Design review of a minibinder against a ketosteroid isomerase

The starting design was a helical minibinder of 92 residues, set against a mostly helical patch on a ketosteroid isomerase from Pseudonocardiaceae. All structures and outcomes here were computed, not measured, with each sequence change judged by how a prediction rated the interface.

Target sequence: MTDTATRSAVGIVEDGYAAFLRGDIPALLALLDPQVSWTEAEGSAYAGTFVGHDALVQGVFLPLGEDWESFTPVPAEFFHCGGTVIAVGAFEGTHRSTGASMTSRFAHLFRLRDGRIVEFESINDTYTVRAAMT

Starting design: NKHLDMMAELGLDPDDPETPLIMAATYMMRAKNAKKAEEAEEAIDNLIEFVKEYAGKKSPILADFMTPDRFKRIVAIYEKKKEKLKAEEAAQ

Backbone model:
Amino acid sequence: MTDTATRSAVGIVEDGYAAFLRGDIPALLALLDPQVSWTEAEGSAYAGTFVGHDALVQGVFLPLGEDWESFTPVPAEFFHCGGTVIAVGAFEGTHRSTGASMTSRFAHLFRLRDGRIVEFESINDTYTVRAAMT
Amino acid sequence: NKHLDMMAELGLDPDDPETPLIMAATYMMRAKNAKKAEEAEEAIDNLIEFVKEYAGKKSPILADFMTPDRFKRIVAIYEKKKEKLKAEEAAQ
Repeated sequence: MTDTATRSAVGIVEDGYAAFLRGDIPALLALLDPQVSWTEAEGSAYAGTFVGHDALVQGVFLPLGEDWESFTPVPAEFFHCGGTVIAVGAFEGTHRSTGASMTSRFAHLFRLRDGRIVEFESINDTYTVRAAMT
Repeated sequence: NKHLDMMAELGLDPDDPETPLIMAATYMMRAKNAKKAEEAEEAIDNLIEFVKEYAGKKSPILADFMTPDRFKRIVAIYEKKKEKLKAEEAAQ
């Protein structure tokens, strides 16, 4: 049907976090441009730039589900300027094989175009995450 | 075909090469997030059936991700979660 409502940039990002939290991969991907550029922090076990939905699911979402008993990004504060949203918060997680729990602070940068996320970058405390994995 | 019905319910194009990978990811996340043994069992059964049907010629992408070793390991993880939920429900 017709989409006559314009969602705010922060609202789109919030919908993305909600979809991730409930494990709704199709809903999350629907918010991402088919050619989205998704960058994970260089020190991360999942480091890299993943372009498109397939690369993102294979390189980030599925490995997270396999490796972590729980892994939840919890945004606390949003900043919006132009087509960019910055979400600041923390990852909360428990690693499956080590049993270790951790909290890792993040800043997520989202660039939006035409109501879709076209770029994402995670900047976070990769040491804390890696320490839980070992 | 229940998997085609689920694709339609989720708004996924069955002819999109990415759809089978997304379907498997969805079933895995449902198994991971299950709060009842019945929910876990349904998600696990759907995952197993789907991977057996699609990981191959129907979806080389899914086949590349869901190697036999990975498939066995993933199923074991979620079967263990299902058995834990069963035990908790029986203890209620």

The binder's second helix made much of the contact, laying Leu21, Ile22, Ala25, Met28 and Met29 over the target's Ile25, Pro26, Leu29, Val57 and Leu62. From the fourth helix, Ile61 rested on the target's Asp54 and Phe65 on its Leu62. From the fifth, Arg70 and Arg73 formed salt bridges with the target's Glu66. Each step mutated the baseline, the best design up to that point, and was compared with it.

Step 1 was Leu21Phe, at a binder leucine lying against the target's Val57, Gln58 and Leu62. It was predicted to be damaging and was dropped. No reliable complex emerged, perhaps because a rigid ring fitted this spot less well than leucine did.

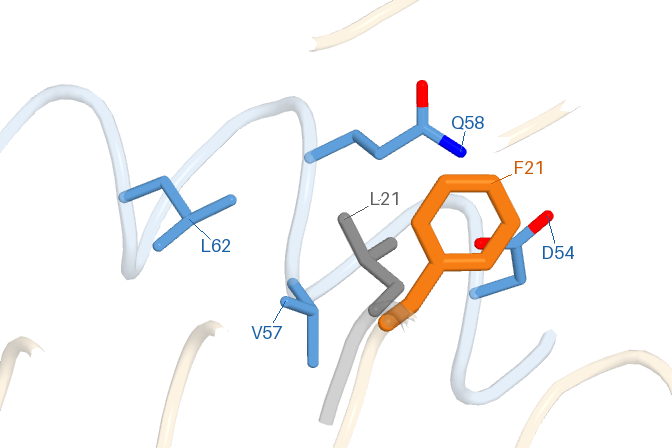
Leu21Phe beside the target's Asp54, Val57, Gln58 and Leu62, with the old side chain gray, the new one orange and target residues blue. Only one of the repeated predictions is pictured each time, with dashes for its possible hydrogen bonds; the description keeps to bonds found in a majority of the models.

Step 2 combined Glu18Asp + Ile61Val + Arg73Tyr. Glu18 had touched the target's His53 and Asp54, hydrogen bonding to the latter's backbone, while Ile61 met Asp54 and Arg73 paired with Glu66. The set was predicted to be harmful, and the baseline stood. The placement became uncertain; shorter side chains or the lost charge could have been responsible.

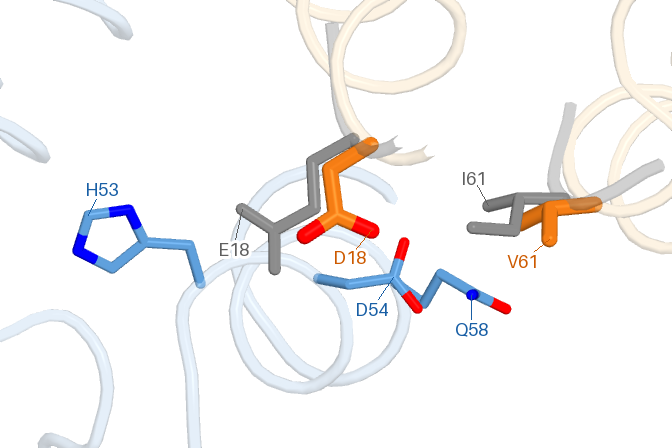
Glu18Asp and Ile61Val near the target's His53, Asp54 and Gln58.

In step 3, Glu18Asn + Leu21Ala + Lys32Glu changed the glutamate and leucine already described, along with a lysine that hydrogen bonded to the backbone of the target's Trp68 and Glu69. Predicted to be damaging, the combination was set aside. It gave no dependable pose. Alanine offers little hydrophobic surface and glutamate cannot donate lysine's hydrogen bonds, but the effects could not be separated.

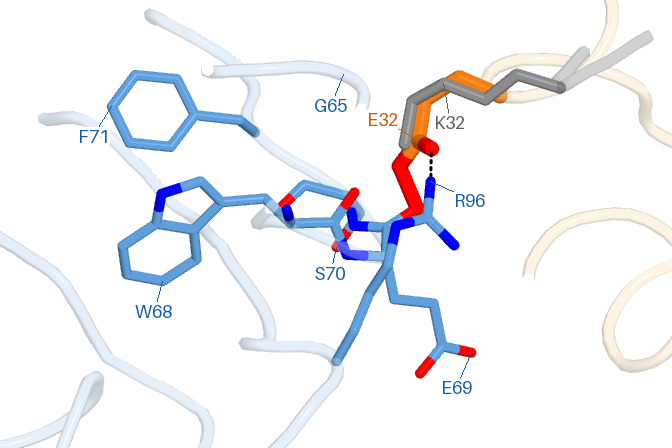
Lys32Glu near the target's Gly65, Trp68, Glu69 and Arg96.

Step 4, Ala25Leu, enlarged a binder residue that touched the target's Leu62. The mutation was predicted to be harmful and was not kept. The binder found no clear position, suggesting that leucine lacked room among these neighbors.

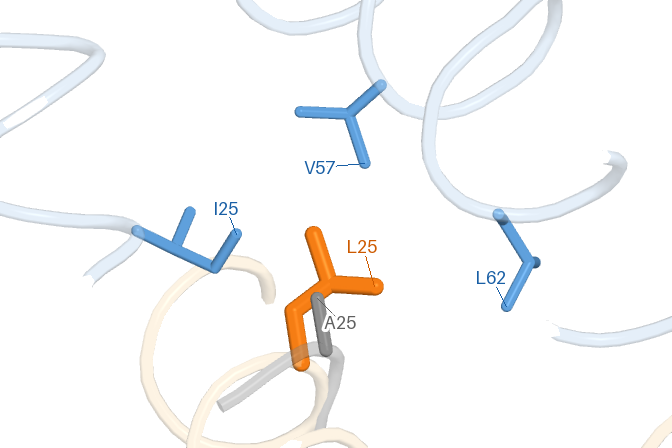
Ala25Leu beside the target's Ile25, Val57 and Leu62.

Step 5 was Asn33Lys, where the asparagine had only grazed the target's Arg22 and Gly23. This was predicted to be strongly advantageous and became the baseline. The lysine lay along Arg22 and hydrogen bonded to the backbone of the target's Leu21, so its length and donor group probably helped. Meanwhile Glu18 lost its bond to the target's Asp54, and the binder's Leu21 left the target's Leu62.

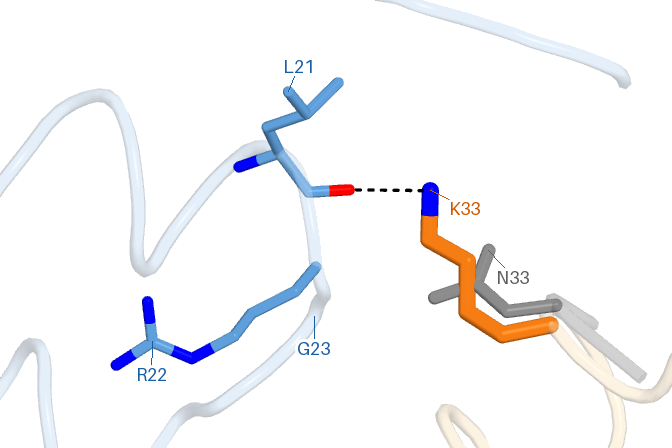
Asn33Lys next to the target's Leu21, Arg22 and Gly23.

Step 6 applied Ala25Leu to this baseline, in which the alanine touched the target's Ile25 and Leu62. It was predicted to be severely damaging and was discarded. Again no trustworthy pose appeared, consistent with crowding.

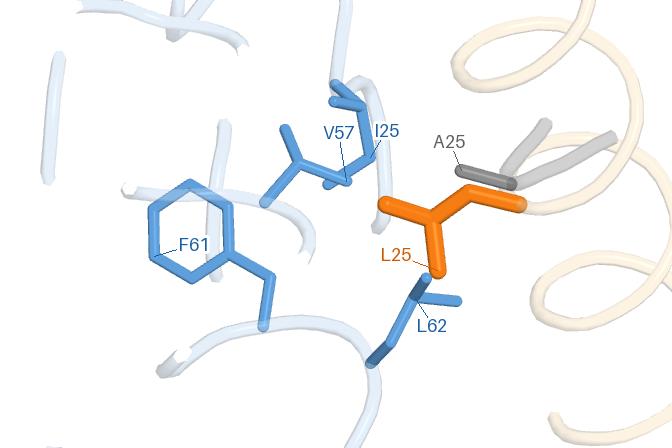
Ala25Leu among the target's Ile25, Val57, Phe61 and Leu62.

Step 7 introduced Glu18Tyr + Thr26Tyr. The glutamate had rested on the target's Asp54, and the threonine had just reached its Pro26. The pair was predicted to be very harmful, leaving the baseline unchanged. The complex was unresolved, and either ring may have been too bulky.

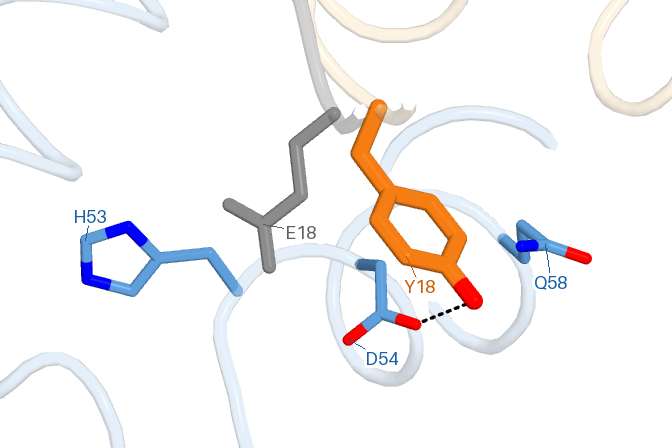
Glu18Tyr near the target's His53, Asp54 and Gln58.

Step 8, Thr26Phe + Met29Ser, altered the same threonine and a methionine covering the target's Gly23 and Ile25. These mutations were predicted to be highly damaging and went no further. With no credible pose to inspect, both added bulk at binder position 26 and lost packing at 29 remained plausible causes.

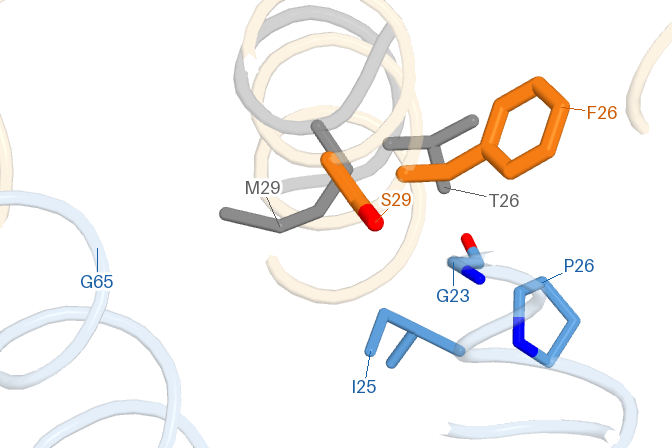
Met29Ser and Thr26Phe near the target's Gly23, Ile25, Pro26 and Gly65.

Step 9 was Lys32Arg + Tyr78Glu. The lysine had hydrogen bonded to the backbone of the target's Gly65, Trp68 and Glu69, close to the like charge of its Arg96; the tyrosine had brushed Gly65 and Arg96. The change was predicted to be very harmful and was rejected. Docking became unreliable. Arginine's broad tip may have suited the backbone site poorly, or the binder may have needed a ring at position 78.

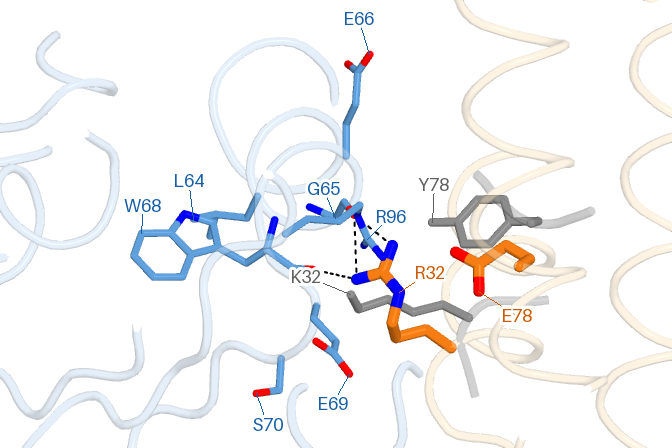
Lys32Arg and Tyr78Glu near the target's Gly65, Glu66, Trp68, Glu69 and Arg96.

Step 10, Lys81His, concerned a fifth-helix residue with no lasting hold on the target. It was predicted to be severely damaging, so the lysine stayed. Histidine made no steady contact either, and the contacts did not explain the result.

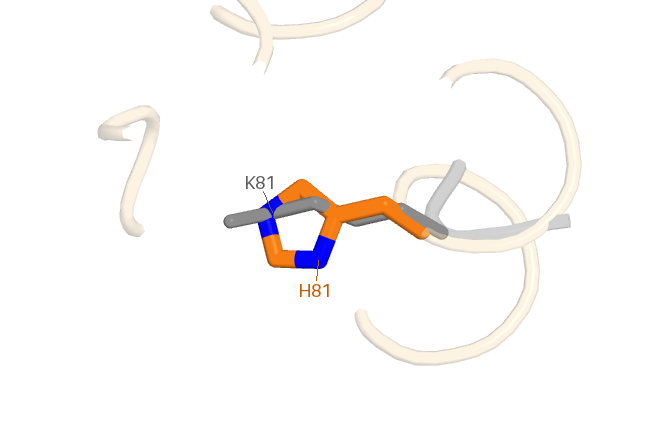
Lys81His, with no target residue close enough to draw.

Step 11 combined Ala25Leu + Phe65Met + Tyr78Phe. The alanine had touched the target's Ile25 and Leu62, the phenylalanine its Gln58 and Leu62, and the tyrosine, lightly, its Gly65 and Arg96. Together they were predicted to be very helpful, and all were carried forward.

The binder shifted. Leu25 now met the target's Ile25, Pro26 and Val57, Met65 stretched across its Asp54, Val57, Gln58 and Leu62, and Phe78 had no steady contact. The binder's Glu18 traded Asp54 for a hydrogen bond to the target's His53, and Met29 reached Asp24, while Leu10 left Pro26 and Leu21 left Gln58. Since Ala25Leu alone had been unfavorable, flexible methionine may have allowed an arrangement with room for leucine, although no variant isolated that effect.

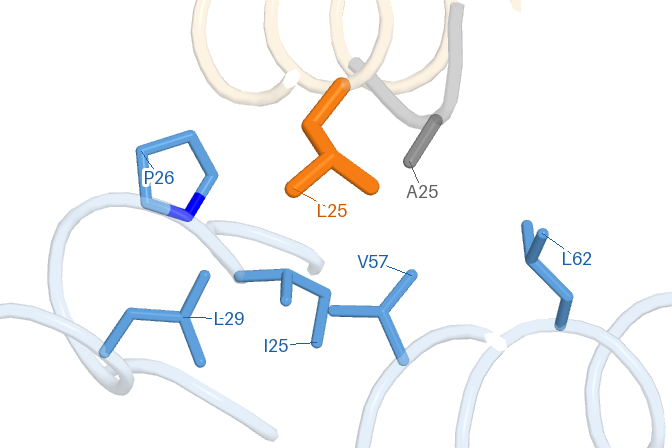
Ala25Leu among the target's Ile25, Pro26, Leu29, Val57 and Leu62.

Step 12 was Val51Ile + Asp69Pro, in the binder's third and fifth helices, where neither residue had steadily touched the target. The pair was predicted to be advantageous and formed the next baseline. The replacements also stayed off the target, so contacts offered no explanation. Isoleucine might have improved internal packing, or proline might have stiffened the start of its helix.

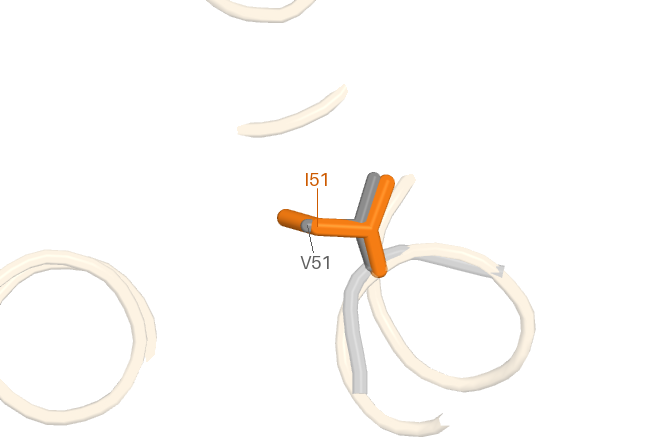
Val51Ile, with no target residue near enough to show.

Step 13 brought in Glu18Tyr + Leu25Lys + Ile74Leu. Glu18 had bonded to the target's His53, Leu25 had sat on its Ile25, Pro26 and Val57, and Ile74 had skimmed its Leu62 and Glu66. Predicted to be highly damaging, the set was dropped. No convincing complex formed. Burying lysine's charge on a hydrophobic patch was a likely cost, though Glu18Tyr had also appeared in an earlier unfavorable pair.

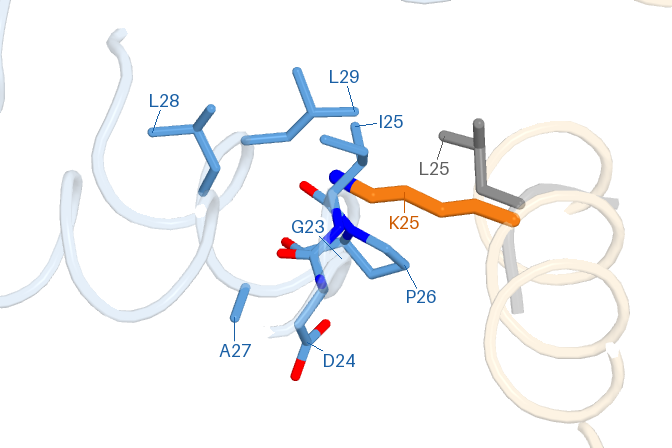
Leu25Lys, with the variant laid onto the earlier pose, near the target's Ile25, Pro26 and Leu29.

Step 14, Lys58Met, changed a binder loop residue that had no regular contact with the target. It was predicted to be very harmful and was not adopted. Methionine gained no contact, leaving the loss unexplained.

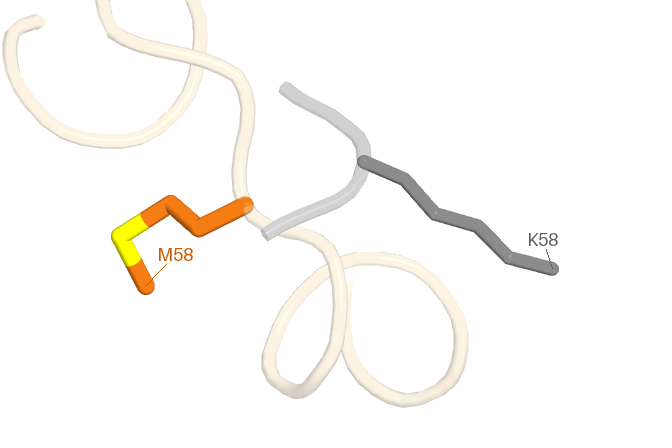
Lys58Met, with no target residue within drawing range.

Step 15 paired Ile48Ala + Pro68Ser, both at binder positions lacking steady target contact. The mutations were predicted to be damaging, and the baseline held. Neither new residue engaged the target, but Leu25 lost the target's Ile25, and Met65 lost its Asp54 and Val57. Arg70 gained the target's Pro63 and a salt bridge to Asp67, and Arg73 packed against Glu66. These gains at the edge apparently did not offset looser central packing.

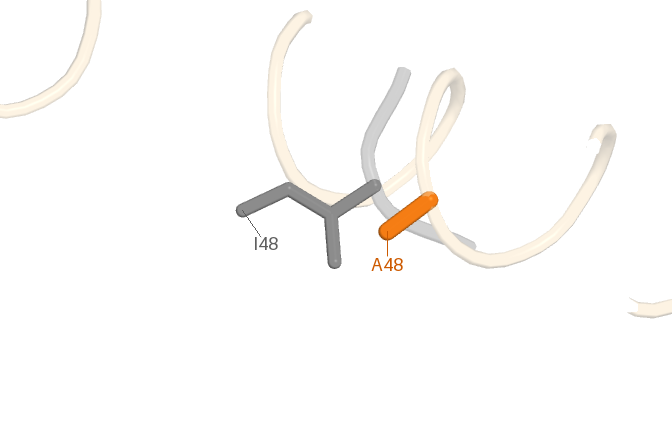
Ile48Ala, with no target residue close enough to appear.

Step 16 was His3Phe + Ile74Val + Ala76Lys. Of the old residues, only Ile74 had reached the target, glancing off Leu62 and Glu66. The combination was predicted to be severely harmful and was abandoned. The binder had no settled placement, and such sparse contacts could not say why.

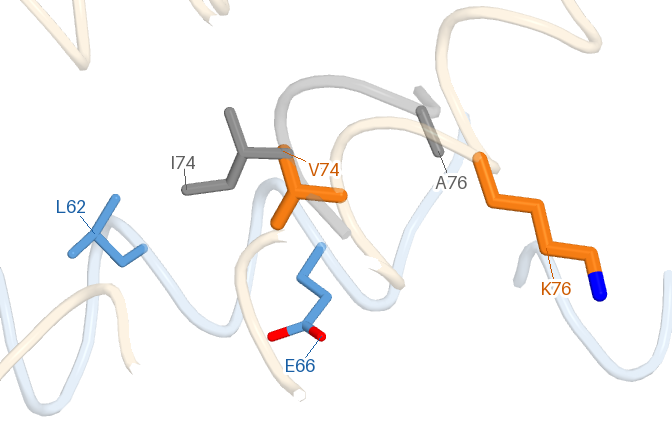
Ile74Val and Ala76Lys near the target's Leu62 and Glu66.

Step 17, Ala24Ile + Tyr27Leu, changed second-helix residues without steady target contacts. It was predicted to be strongly damaging and was not retained. Ile24 grazed the target's Leu62, Leu27 stayed clear, and the binder moved. Its Glu18, Ile22 and Leu25 picked up the target's Asp54, Leu29 and Phe61 respectively, but lost were the bond from Glu18 to His53 and the packing of Leu25 on Pro26 and Met29 on Asp24. Altered packing within the binder may have displaced the helix.

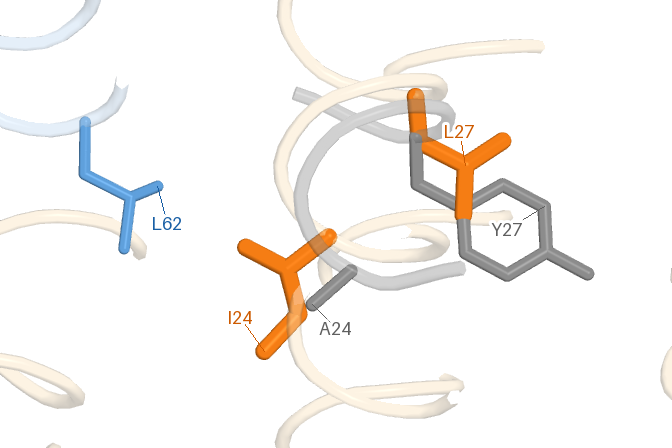
Ala24Ile and Tyr27Leu near the target's Leu62, with the old binder laid onto the new pose.

The best design was the baseline from step 12, carrying Ala25Leu + Asn33Lys + Val51Ile + Phe65Met + Asp69Pro + Tyr78Phe. Its interface was predicted with confidence and rated far above that of the start.

Final design: NKHLDMMAELGLDPDDPETPLIMALTYMMRAKKAKKAEEAEEAIDNLIEFIKEYAGKKSPILADMMTPPRFKRIVAIFEKKKEKLKAEEAAQ

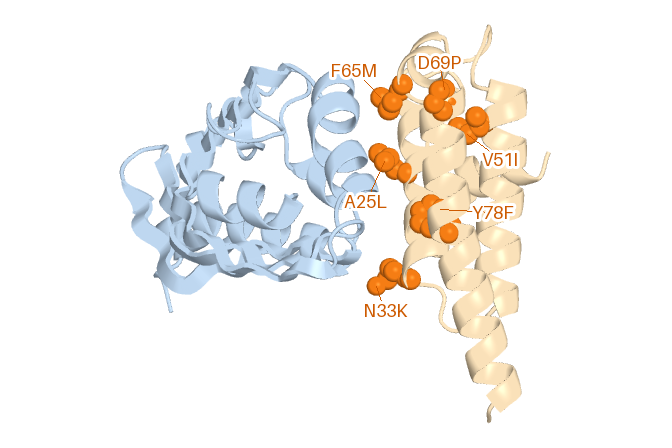
The final complex, with the target pale blue, the binder pale orange and side chains that differ from the start as orange spheres.

For this target, the predictions favored aliphatic side chains and methionines over the patch formed by its Ile25, Pro26, Val57 and Leu62. The binder supplied these through Leu21, Ile22, Leu25, Met28 and Met65, flanked by Met29 on the target's Gly23 and Asp24, Ile61 on Asp54, and Ile77 on Glu66 and Arg96. Leucine at binder position 25 was favored only in the company of Met65 and Phe78. At the rim, the preferred design used Glu18 to hydrogen bond with the target's His53, and Arg70 and Arg73 to pair with its Glu66. Lysine at binder position 33 was favored on its own, although its contacts were not among the main ones in the final model.

The predictions disfavored phenylalanine at binder position 21. They also disfavored combinations that replaced the binder's Glu18 or Lys32, put a ring at 26, shrank 21 or 29, or placed a charge at 25, though individual blame remained uncertain. Positions off the interface also called for care, since replacing the binder's Lys58 or Lys81 alone was predicted to be very harmful.